# Fitting an antibody Fv to a DUF5666 protein

A proline in a short helix, with a lysine just before it and an alanine and a methionine just after, marks the binding site on this DUF5666 domain-containing protein from a Terriglobia bacterium. Every structure and binding outcome described here comes from prediction, not measurement.

Target: MKTVTTLTTVFLGLAVSSFAADFKGFVQDESCSTKPAMKGDAACAKRCIDRGQKAVLVTEDGKIFKLAEQDKIKEHAGHNVTITGKLDGDTISIEKVTM

Starting Fv: VH: QVQLQESGPGLVAPSQSLSITCTVSGFSLTGYSVNWVRQPPGKGLEWLGMIIVYGETYYNSALKSRLSISKDNSKSQVFLKMNSLHTDDTARYYCARISGRGMDYWGQGTTLTVSS VL: DIVLTQSPASLSASVGETVTITCRASGNVDDDLAWYQQKQGKSPQLLVYYATDLGDGVPSRFSGSGSGTQYSLKINSLQPEDFGSYYCQHDSSDTTTFGGGTKLEIK

Backbone model:
């Protein structure tokens, strides 16, 4: 008896990895997100994003996600948020931001 | 308002261990990282290490094998431990809050003398 | 690790003069450079961060400049309270280092 239904499940899991999910983290500029002294620092995040740096999401375990829609996130620089969106590789397409 | 204060043993014998506590107030250790910096008498500032908001630790590479930094966010305390002390470890030890705006608040420091 | 080299190691100047202290990094610190003043027997105090931004309450006679590997602190119209030691510091990597310091004496 072959139970290759896992292939269908794996296919569904792989195919639906683009489904929306919630991502919690800190809105930071990409440059400072890799510098330990500045990681999680609201003043650095606000300063650098105001100067045109790209915003990223830094999770509580320090993982970094890129954000496709910069205009939807800039006002949240230096704050913890929940982003509802679809993950494609390392980039989240933002559907909703809540604080 | 924002304050940091170091508390340590003052005098320790060679080969023993140092433990210093930094007690902070006016800010949360969940929002700011803390550095440890020392200054031998008549000499410059030497960075020892830091503990960041997320709890990760980073150390001066020359001292890393002897250093351990930890914190208790609920007690607003950061701890420095240094093993295998030498007389060259005689210095004033500071904790300082650090952010993207540098080390904007420092403790007054505590003196450690390592002597037989 | 990035090494910061300050110059001069010491200097003397009169009240009212303008002085410049330099800090050279062994690698690019990407403007993540700060300057501190330390008066005798006191804790260091932040003067400049992000290479050019003044700390809170710092008099405008202090200014920072530079980019990449070359940075300067300028003190216009020296005052008697400006004597002491000055340190540059970077935090652009996993480790932080200070420059060796510059002792400023007022004539």

Numbering runs sequentially along each chain, without an antibody scheme. Each mutant is built on and compared with the reference, the best design so far, initially the starting Fv.

## Mutant 1

Light-chain Asp30→Tyr replaces a CDR-L1 residue that forms a salt bridge with target Lys35. The mutant comes out behind in the prediction, with no reliable pose. Tyrosine is neutral, so the lost charge pairing is a likely cause.

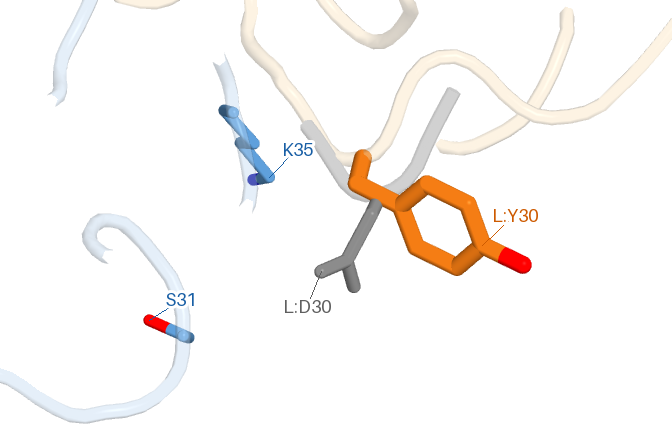
Light-chain Asp30→Tyr near target Ser31 and Lys35, with the old side chain gray, the new one orange and target residues blue. Only one of the repeated predictions is pictured each time, with dashes for its possible hydrogen bonds; a bond that most other predictions lack is treated as absent in the text.

## Mutant 2

Two swaps fall in CDR-L3: light-chain Asp91→Ser, which rests against target Ala37, and Ser92→Tyr, which grazes target Lys35. Computed binding goes up, and both enter the reference.

Ser91 only brushes target Lys35, Ala37 and Met38, while Tyr92 lies against Lys35. Removing a charge beside nonpolar residues may help, as may laying a ring along the lysine's hydrocarbon stem, but neither swap is tested alone.

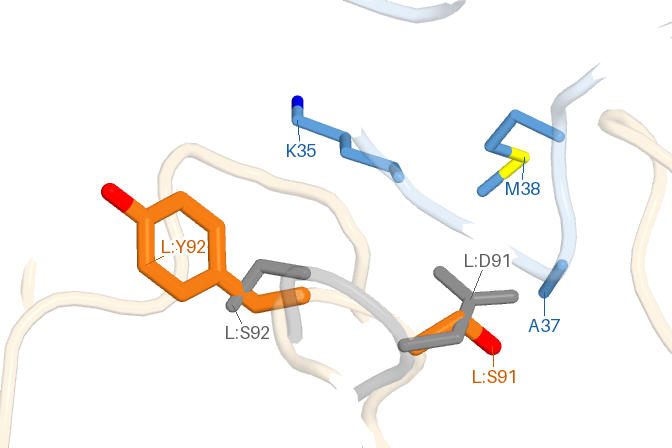
Light-chain Asp91→Ser and Ser92→Tyr with target Lys35, Ala37 and Met38.

## Mutant 3

Heavy-chain Met50→Asn changes a CDR-H2 residue that sits against target Pro36 and Ala37. Computed binding drops sharply, and the complex has no dependable pose. A short, polar amide probably covers these nonpolar side chains poorly compared with a flexible methionine.

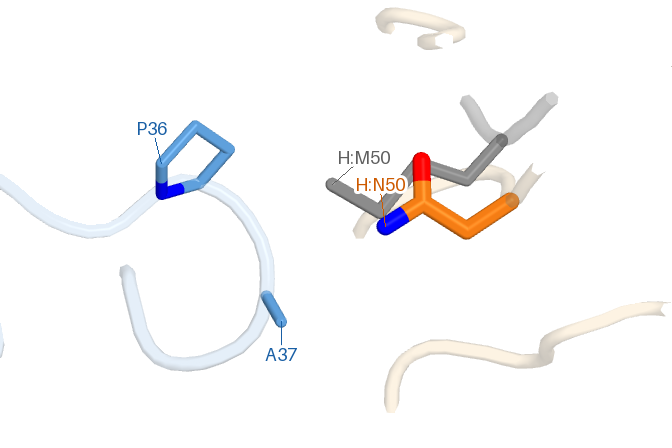
Heavy-chain Met50→Asn beside target Pro36 and Ala37.

## Mutant 4

In CDR-H2, heavy-chain Val53→Thr alters a marginal contact with target Lys39 and Gly40, and Tyr58→Phe alters a ring resting on target Pro36. The pair comes out far behind in the prediction, and its placement is uncertain. Both swaps are conservative, one introducing a hydroxyl and the other removing one, and the contacts do not explain so large a loss.

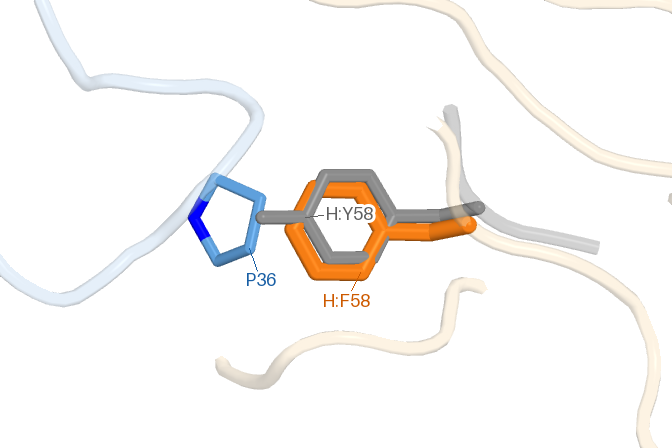
Heavy-chain Tyr58→Phe next to target Pro36.

## Mutant 5

This mutant combines heavy-chain Tyr54→Lys and Tyr58→Leu with light-chain Tyr50→Gln. Tyr54, in CDR-H2, lies against target Lys39, Gly40, Val58, Glu60 and Gly62. Tyr58 covers target Pro36, and Tyr50, in CDR-L2, meets target Arg47.

Computed binding goes down steeply, leaving no trustworthy pose. Losing the flat aromatic surfaces plausibly matters, though the blame cannot be divided among them.

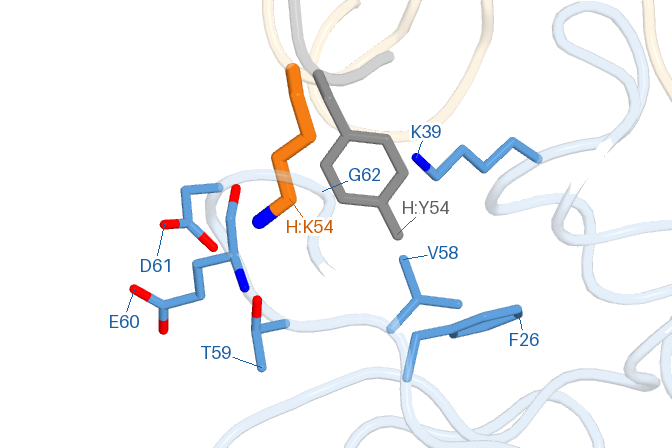
Heavy-chain Tyr54→Lys, laid onto the reference pose, near target Phe26, Lys39 and Val58 through Gly62.

## Mutant 6

Light-chain Thr96→Leu changes a CDR-L3 residue with no consistent target contact. It comes out ahead in the prediction and is carried forward. Leu96 makes no consistent contact either, so the interface offers no direct explanation. The larger nonpolar side chain might support neighboring loops.

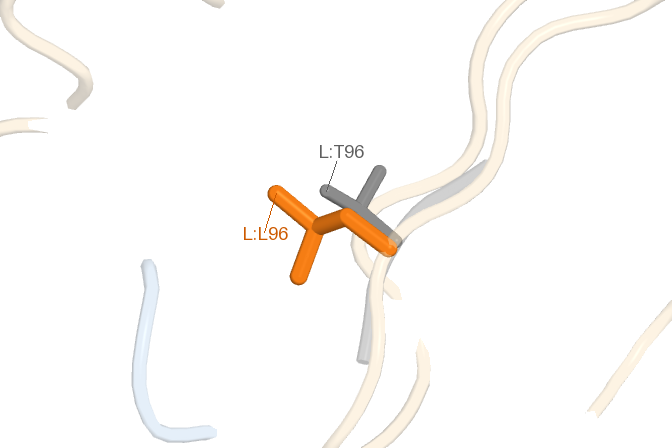
Light-chain Thr96→Leu, with no target residue close enough to draw.

## Mutant 7

Heavy-chain Ser33→Asp, in CDR-H1, replaces a light touch on target Pro36 and Ala37. It comes with heavy-chain Gly100→Phe, in CDR-H3, where the backbone hydrogen-bonds to target Asp41. Computed binding goes down.

Phe100 keeps that bond and reaches target Met38, Asp41, Ala43, Cys44 and Arg47, but heavy-chain Ile98 loses target Ala37. Asp33 still only skims the surface. The ring may displace its loop, or the new charge may sit badly by nonpolar residues.

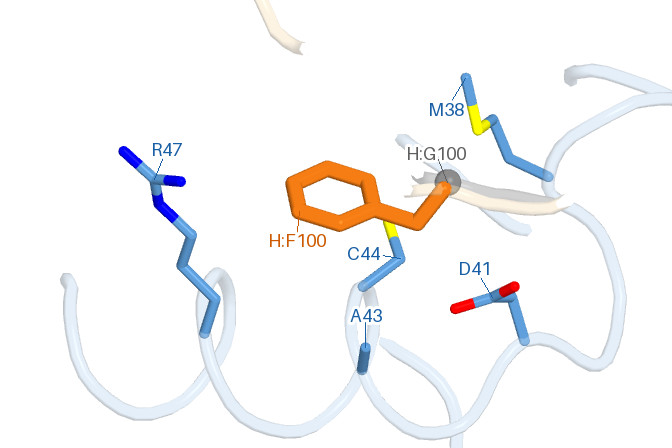
Heavy-chain Gly100→Phe among target Met38, Asp41, Ala43, Cys44 and Arg47.

## Mutant 8

Heavy-chain Tyr54→Trp enlarges the ring lying between target Lys39 and Gly40 and the stretch from Val58 to Gly62. The prediction puts it far behind.

Trp54 retains target Lys39, Gly40 and Val58 but loses Glu60 and Gly62. Elsewhere on the heavy chain, Ile52 now touches target Lys39, Glu56 forms a salt bridge with it, and Ile98 leaves target Ala37. The indole seems to shift the fit, suggesting that being aromatic is not enough here.

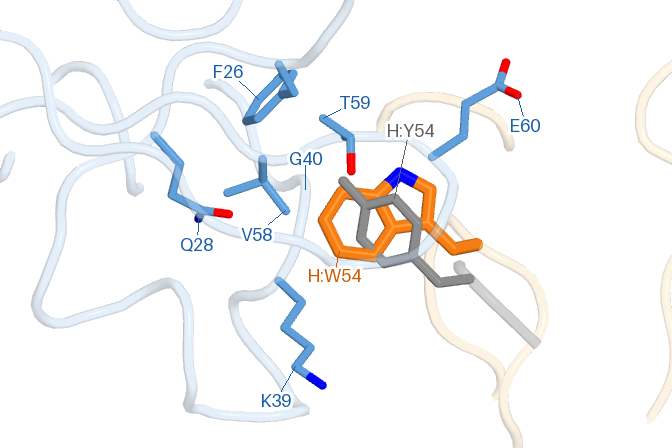
Heavy-chain Tyr54→Trp with target Phe26, Gln28, Lys39, Gly40 and Val58 through Glu60.

## Mutant 9

Heavy-chain Ser33→Asp and Tyr54→Lys are paired, changing the faint contact with target Pro36 and Ala37 and the broad one spanning Lys39 and Glu60. Computed binding falls a long way, and no pose is convincing. Lysine could in principle pair with target Glu60, but it lacks the ring's shape and brings a like charge toward Lys39. The share due to Asp33 is unknown.

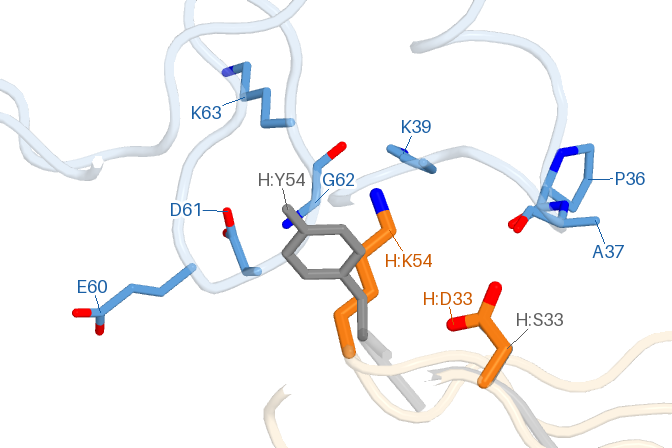
Heavy-chain Tyr54→Lys and Ser33→Asp, laid onto the reference pose, near target Pro36, Ala37, Lys39 and Glu60 through Lys63.

## Mutant 10

Heavy-chain Ser99→Asp changes a CDR-H3 residue grazing target Ala37 and Asp41. Alongside it, light-chain Tyr50→Leu and Asp53→Ser replace the ring and the salt bridge that hold target Arg47. This combination comes out behind in the prediction.

Asp99 puts a negative charge near target Asp41, Leu50 scarcely reaches Met38 and Arg47, and Ser53 has no lasting contact. Repulsion and a looser hold on the arginine could both contribute.

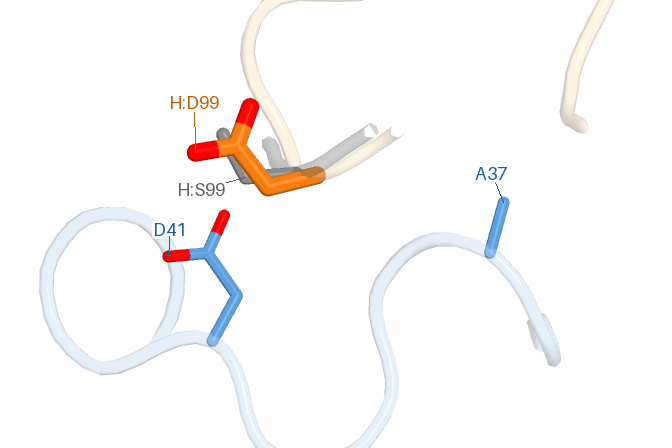
Heavy-chain Ser99→Asp near target Ala37 and Asp41.

## Mutant 11

Heavy-chain Tyr54→Leu replaces the ring by target Lys39 and Val58, while light-chain Ser91→Asn alters a slight contact with target Lys35, Ala37 and Met38. Computed binding goes down heavily, without a well-defined pose. Leucine is nonpolar but lacks tyrosine's reach and flat face, a possible cause, although Asn91 may also play a part.

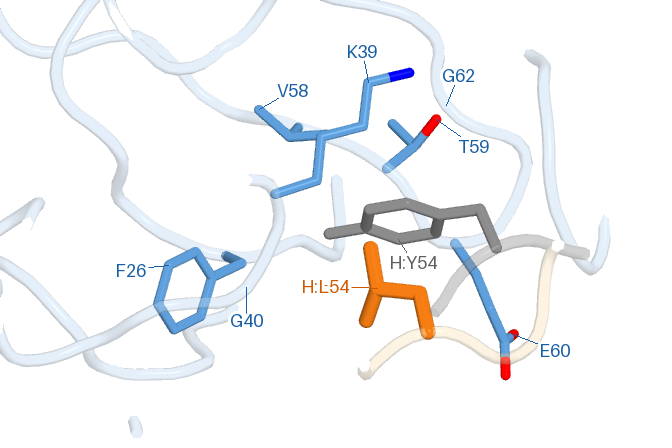
Heavy-chain Tyr54→Leu with target Phe26, Lys39, Gly40, Val58 through Glu60, and Gly62.

## Mutant 12

Heavy-chain Gly100→Arg adds a long, positive side chain where the backbone bonds to target Asp41. The mutant lands far behind in the prediction.

The backbone bond survives, and Arg100 presses against target Cys32, Met38, Cys44 and Cys48, while light-chain Tyr50 loses target Arg47. Arginine gains no salt bridge in these sulfur-rich, nonpolar surroundings, and its bulk probably disturbs neighboring contacts.

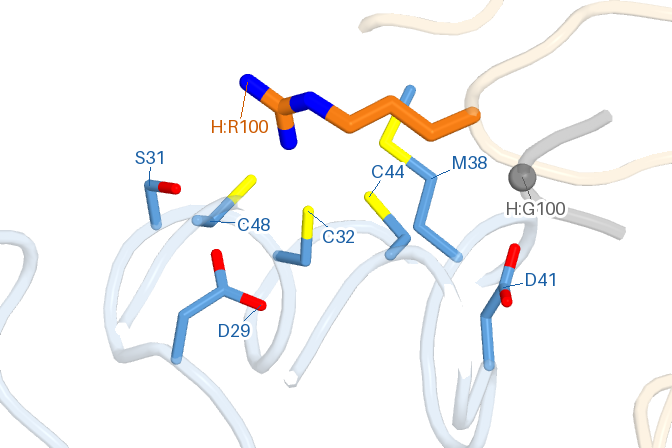
Heavy-chain Gly100→Arg among target Asp29, Ser31, Cys32, Met38, Asp41, Cys44 and Cys48.

## Mutant 13

Heavy-chain Gly100→Ala adds a methyl group by target Asp41. Light-chain Asp32→Lys reverses the charge of a CDR-L1 residue that touches target Met38 and forms a salt bridge with Lys35. Together they send computed binding down.

Ala100 keeps the backbone bond and contacts target Asp41 and Cys44, and light-chain Leu96 reaches target Ala37. Lys32, however, retains only Met38. The broken salt bridge is a plausible cause, though a cost from alanine cannot be excluded.

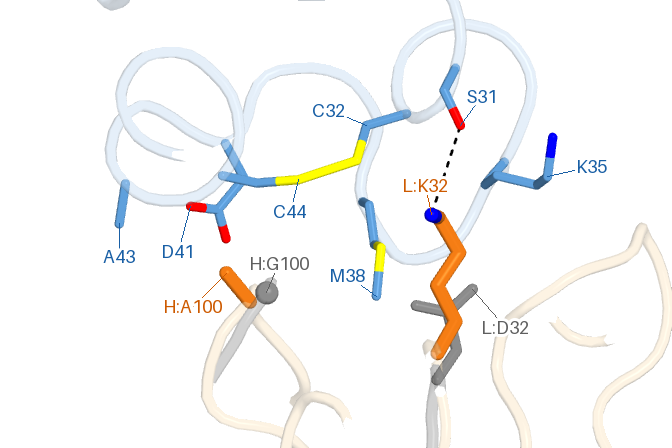
Heavy-chain Gly100→Ala and light-chain Asp32→Lys with target Ser31, Cys32, Lys35, Met38, Asp41, Ala43 and Cys44.

## Mutant 14

Heavy-chain Tyr54→Arg is the sole swap, at the ring that touches target Lys39, Gly40, Val58, Glu60 and Gly62. It comes out far behind in the prediction, with no settled pose. The nearby glutamate does not rescue a positive side chain. As with the other replacements here, losing tyrosine's particular shape seems the likeliest reason.

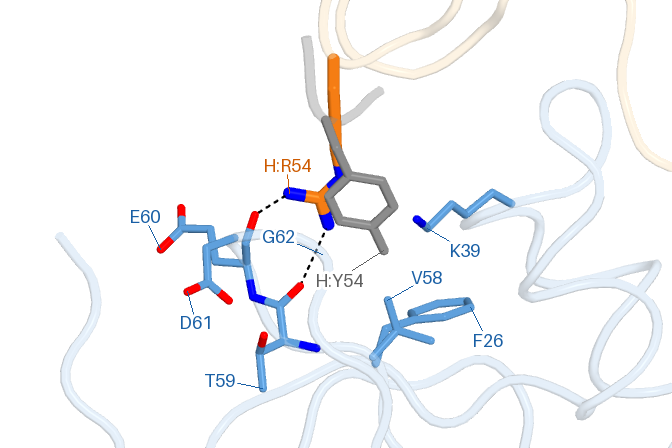
Heavy-chain Tyr54→Arg near target Phe26, Lys39 and Val58 through Gly62.

## Mutant 15

The heavy chain takes Gly31→Lys and Ser33→Thr in CDR-H1, plus Ile98→Tyr in CDR-H3. Gly31 has no regular target contact, Ser33 skims target Pro36 and Ala37, and Ile98 rests on Ala37. Computed binding rises, and all three swaps join the reference.

Thr33 hydrogen-bonds to the backbone of target Ala37, Tyr98 covers both Ala37 and Met38, and Lys31 just brushes Gly40. Light-chain Leu96 also meets Ala37. A closer fit around this helix probably explains the gain, but no single swap can be credited.

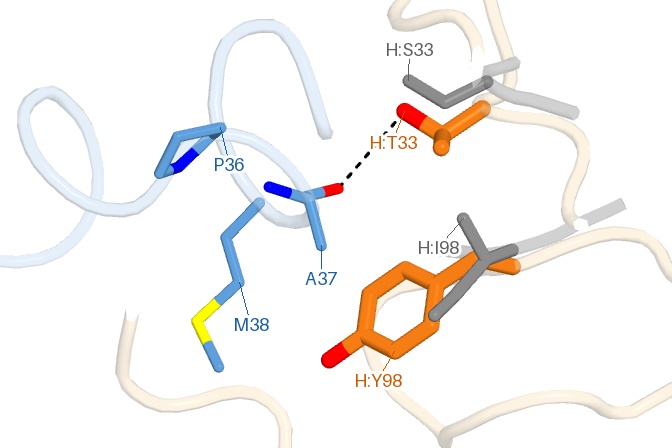
Heavy-chain Ile98→Tyr and Ser33→Thr with target Pro36, Ala37 and Met38.

## Mutant 16

Heavy-chain Tyr54→Val and Tyr58→Ile come with light-chain Tyr92→Leu. The old rings lie against the target's Lys39 and Val58 patch, Pro36 and Lys35, respectively. Computed binding goes far down, and the pose is unreliable. Smaller branched side chains presumably cannot cover the same surfaces, though their separate effects are unresolved.

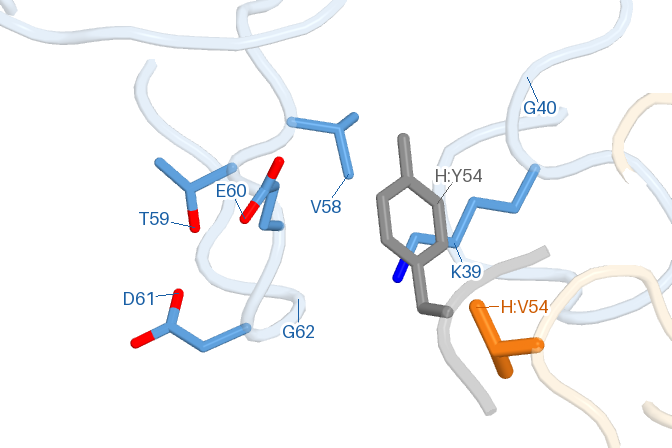
Heavy-chain Tyr54→Val near target Lys39, Gly40 and Val58 through Gly62.

## Mutant 17

Heavy-chain Tyr58→Asn replaces the ring on target Pro36, and heavy-chain Tyr98→Trp enlarges the one on target Ala37 and Met38. In the prediction this mutant trails by a wide margin and finds no secure placement. Asparagine may leave the proline uncovered, tryptophan may crowd the helix, or both.

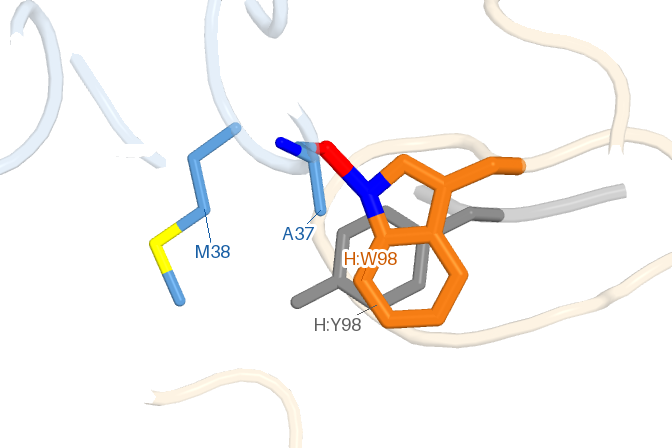
Heavy-chain Tyr98→Trp beside target Ala37 and Met38.

## Mutant 18

Heavy-chain Arg101→Asn changes a CDR-H3 residue that has no persistent contact with the target. It comes out ahead in the prediction and becomes the reference.

Asn101 lightly touches target Met38 and Cys44, and light-chain Tyr50 now reaches Cys44 as well. Removing a long, positive side chain near a surface bearing Arg47 may let the partners settle closer.

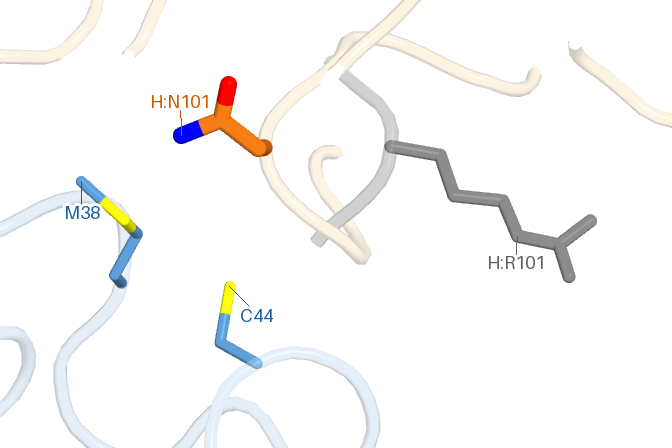
Heavy-chain Arg101→Asn near target Met38 and Cys44.

## The best design and what the target favors

Mutant 18 is the best design, far ahead of the starting Fv in computed binding and with a confidently predicted interface. It carries heavy-chain Gly31→Lys, Ser33→Thr, Ile98→Tyr and Arg101→Asn, and light-chain Asp91→Ser, Ser92→Tyr and Thr96→Leu.

Final Fv: VH: QVQLQESGPGLVAPSQSLSITCTVSGFSLTKYTVNWVRQPPGKGLEWLGMIIVYGETYYNSALKSRLSISKDNSKSQVFLKMNSLHTDDTARYYCARYSGNGMDYWGQGTTLTVSS VL: DIVLTQSPASLSASVGETVTITCRASGNVDDDLAWYQQKQGKSPQLLVYYATDLGDGVPSRFSGSGSGTQYSLKINSLQPEDFGSYYCQHSYSDTLTFGGGTKLEIK

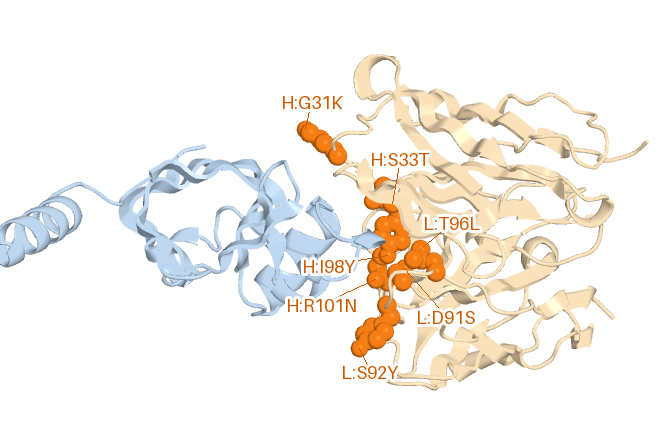
The whole final complex, with the target pale blue, the binder pale orange and side chains that differ from the start as orange spheres.

The predictions favor nonpolar and aromatic cover for target Pro36, Ala37 and Met38, supplied by heavy-chain Met50, Ile52, Tyr58 and Tyr98 and light-chain Leu96, with heavy-chain Thr33 bonding to the Ala37 backbone. They strongly favor tyrosine at heavy-chain 54, between target Lys39 and the Val58 region. Every mutant altering heavy-chain Tyr58 also falls far behind, though always with other swaps present.

The target's basic residues appear to suit an acid paired with a ring: light-chain Asp32 and Tyr92 for Lys35, and light-chain Asp53 and Tyr50 for Arg47. Light-chain Asp30 also fares better than tyrosine, although its salt bridge is not among the final contacts. In CDR-H3, the preferred choices are Gly100, whose backbone bonds to target Asp41, and a small, neutral Asn101.

The predictions argue against a short polar residue at heavy-chain 50, any tested replacement of Tyr54, and bulk at heavy-chain 100. More tentatively, they disfavor like charges facing target Lys35 or Asp41, and added contacts that come at the expense of existing ones.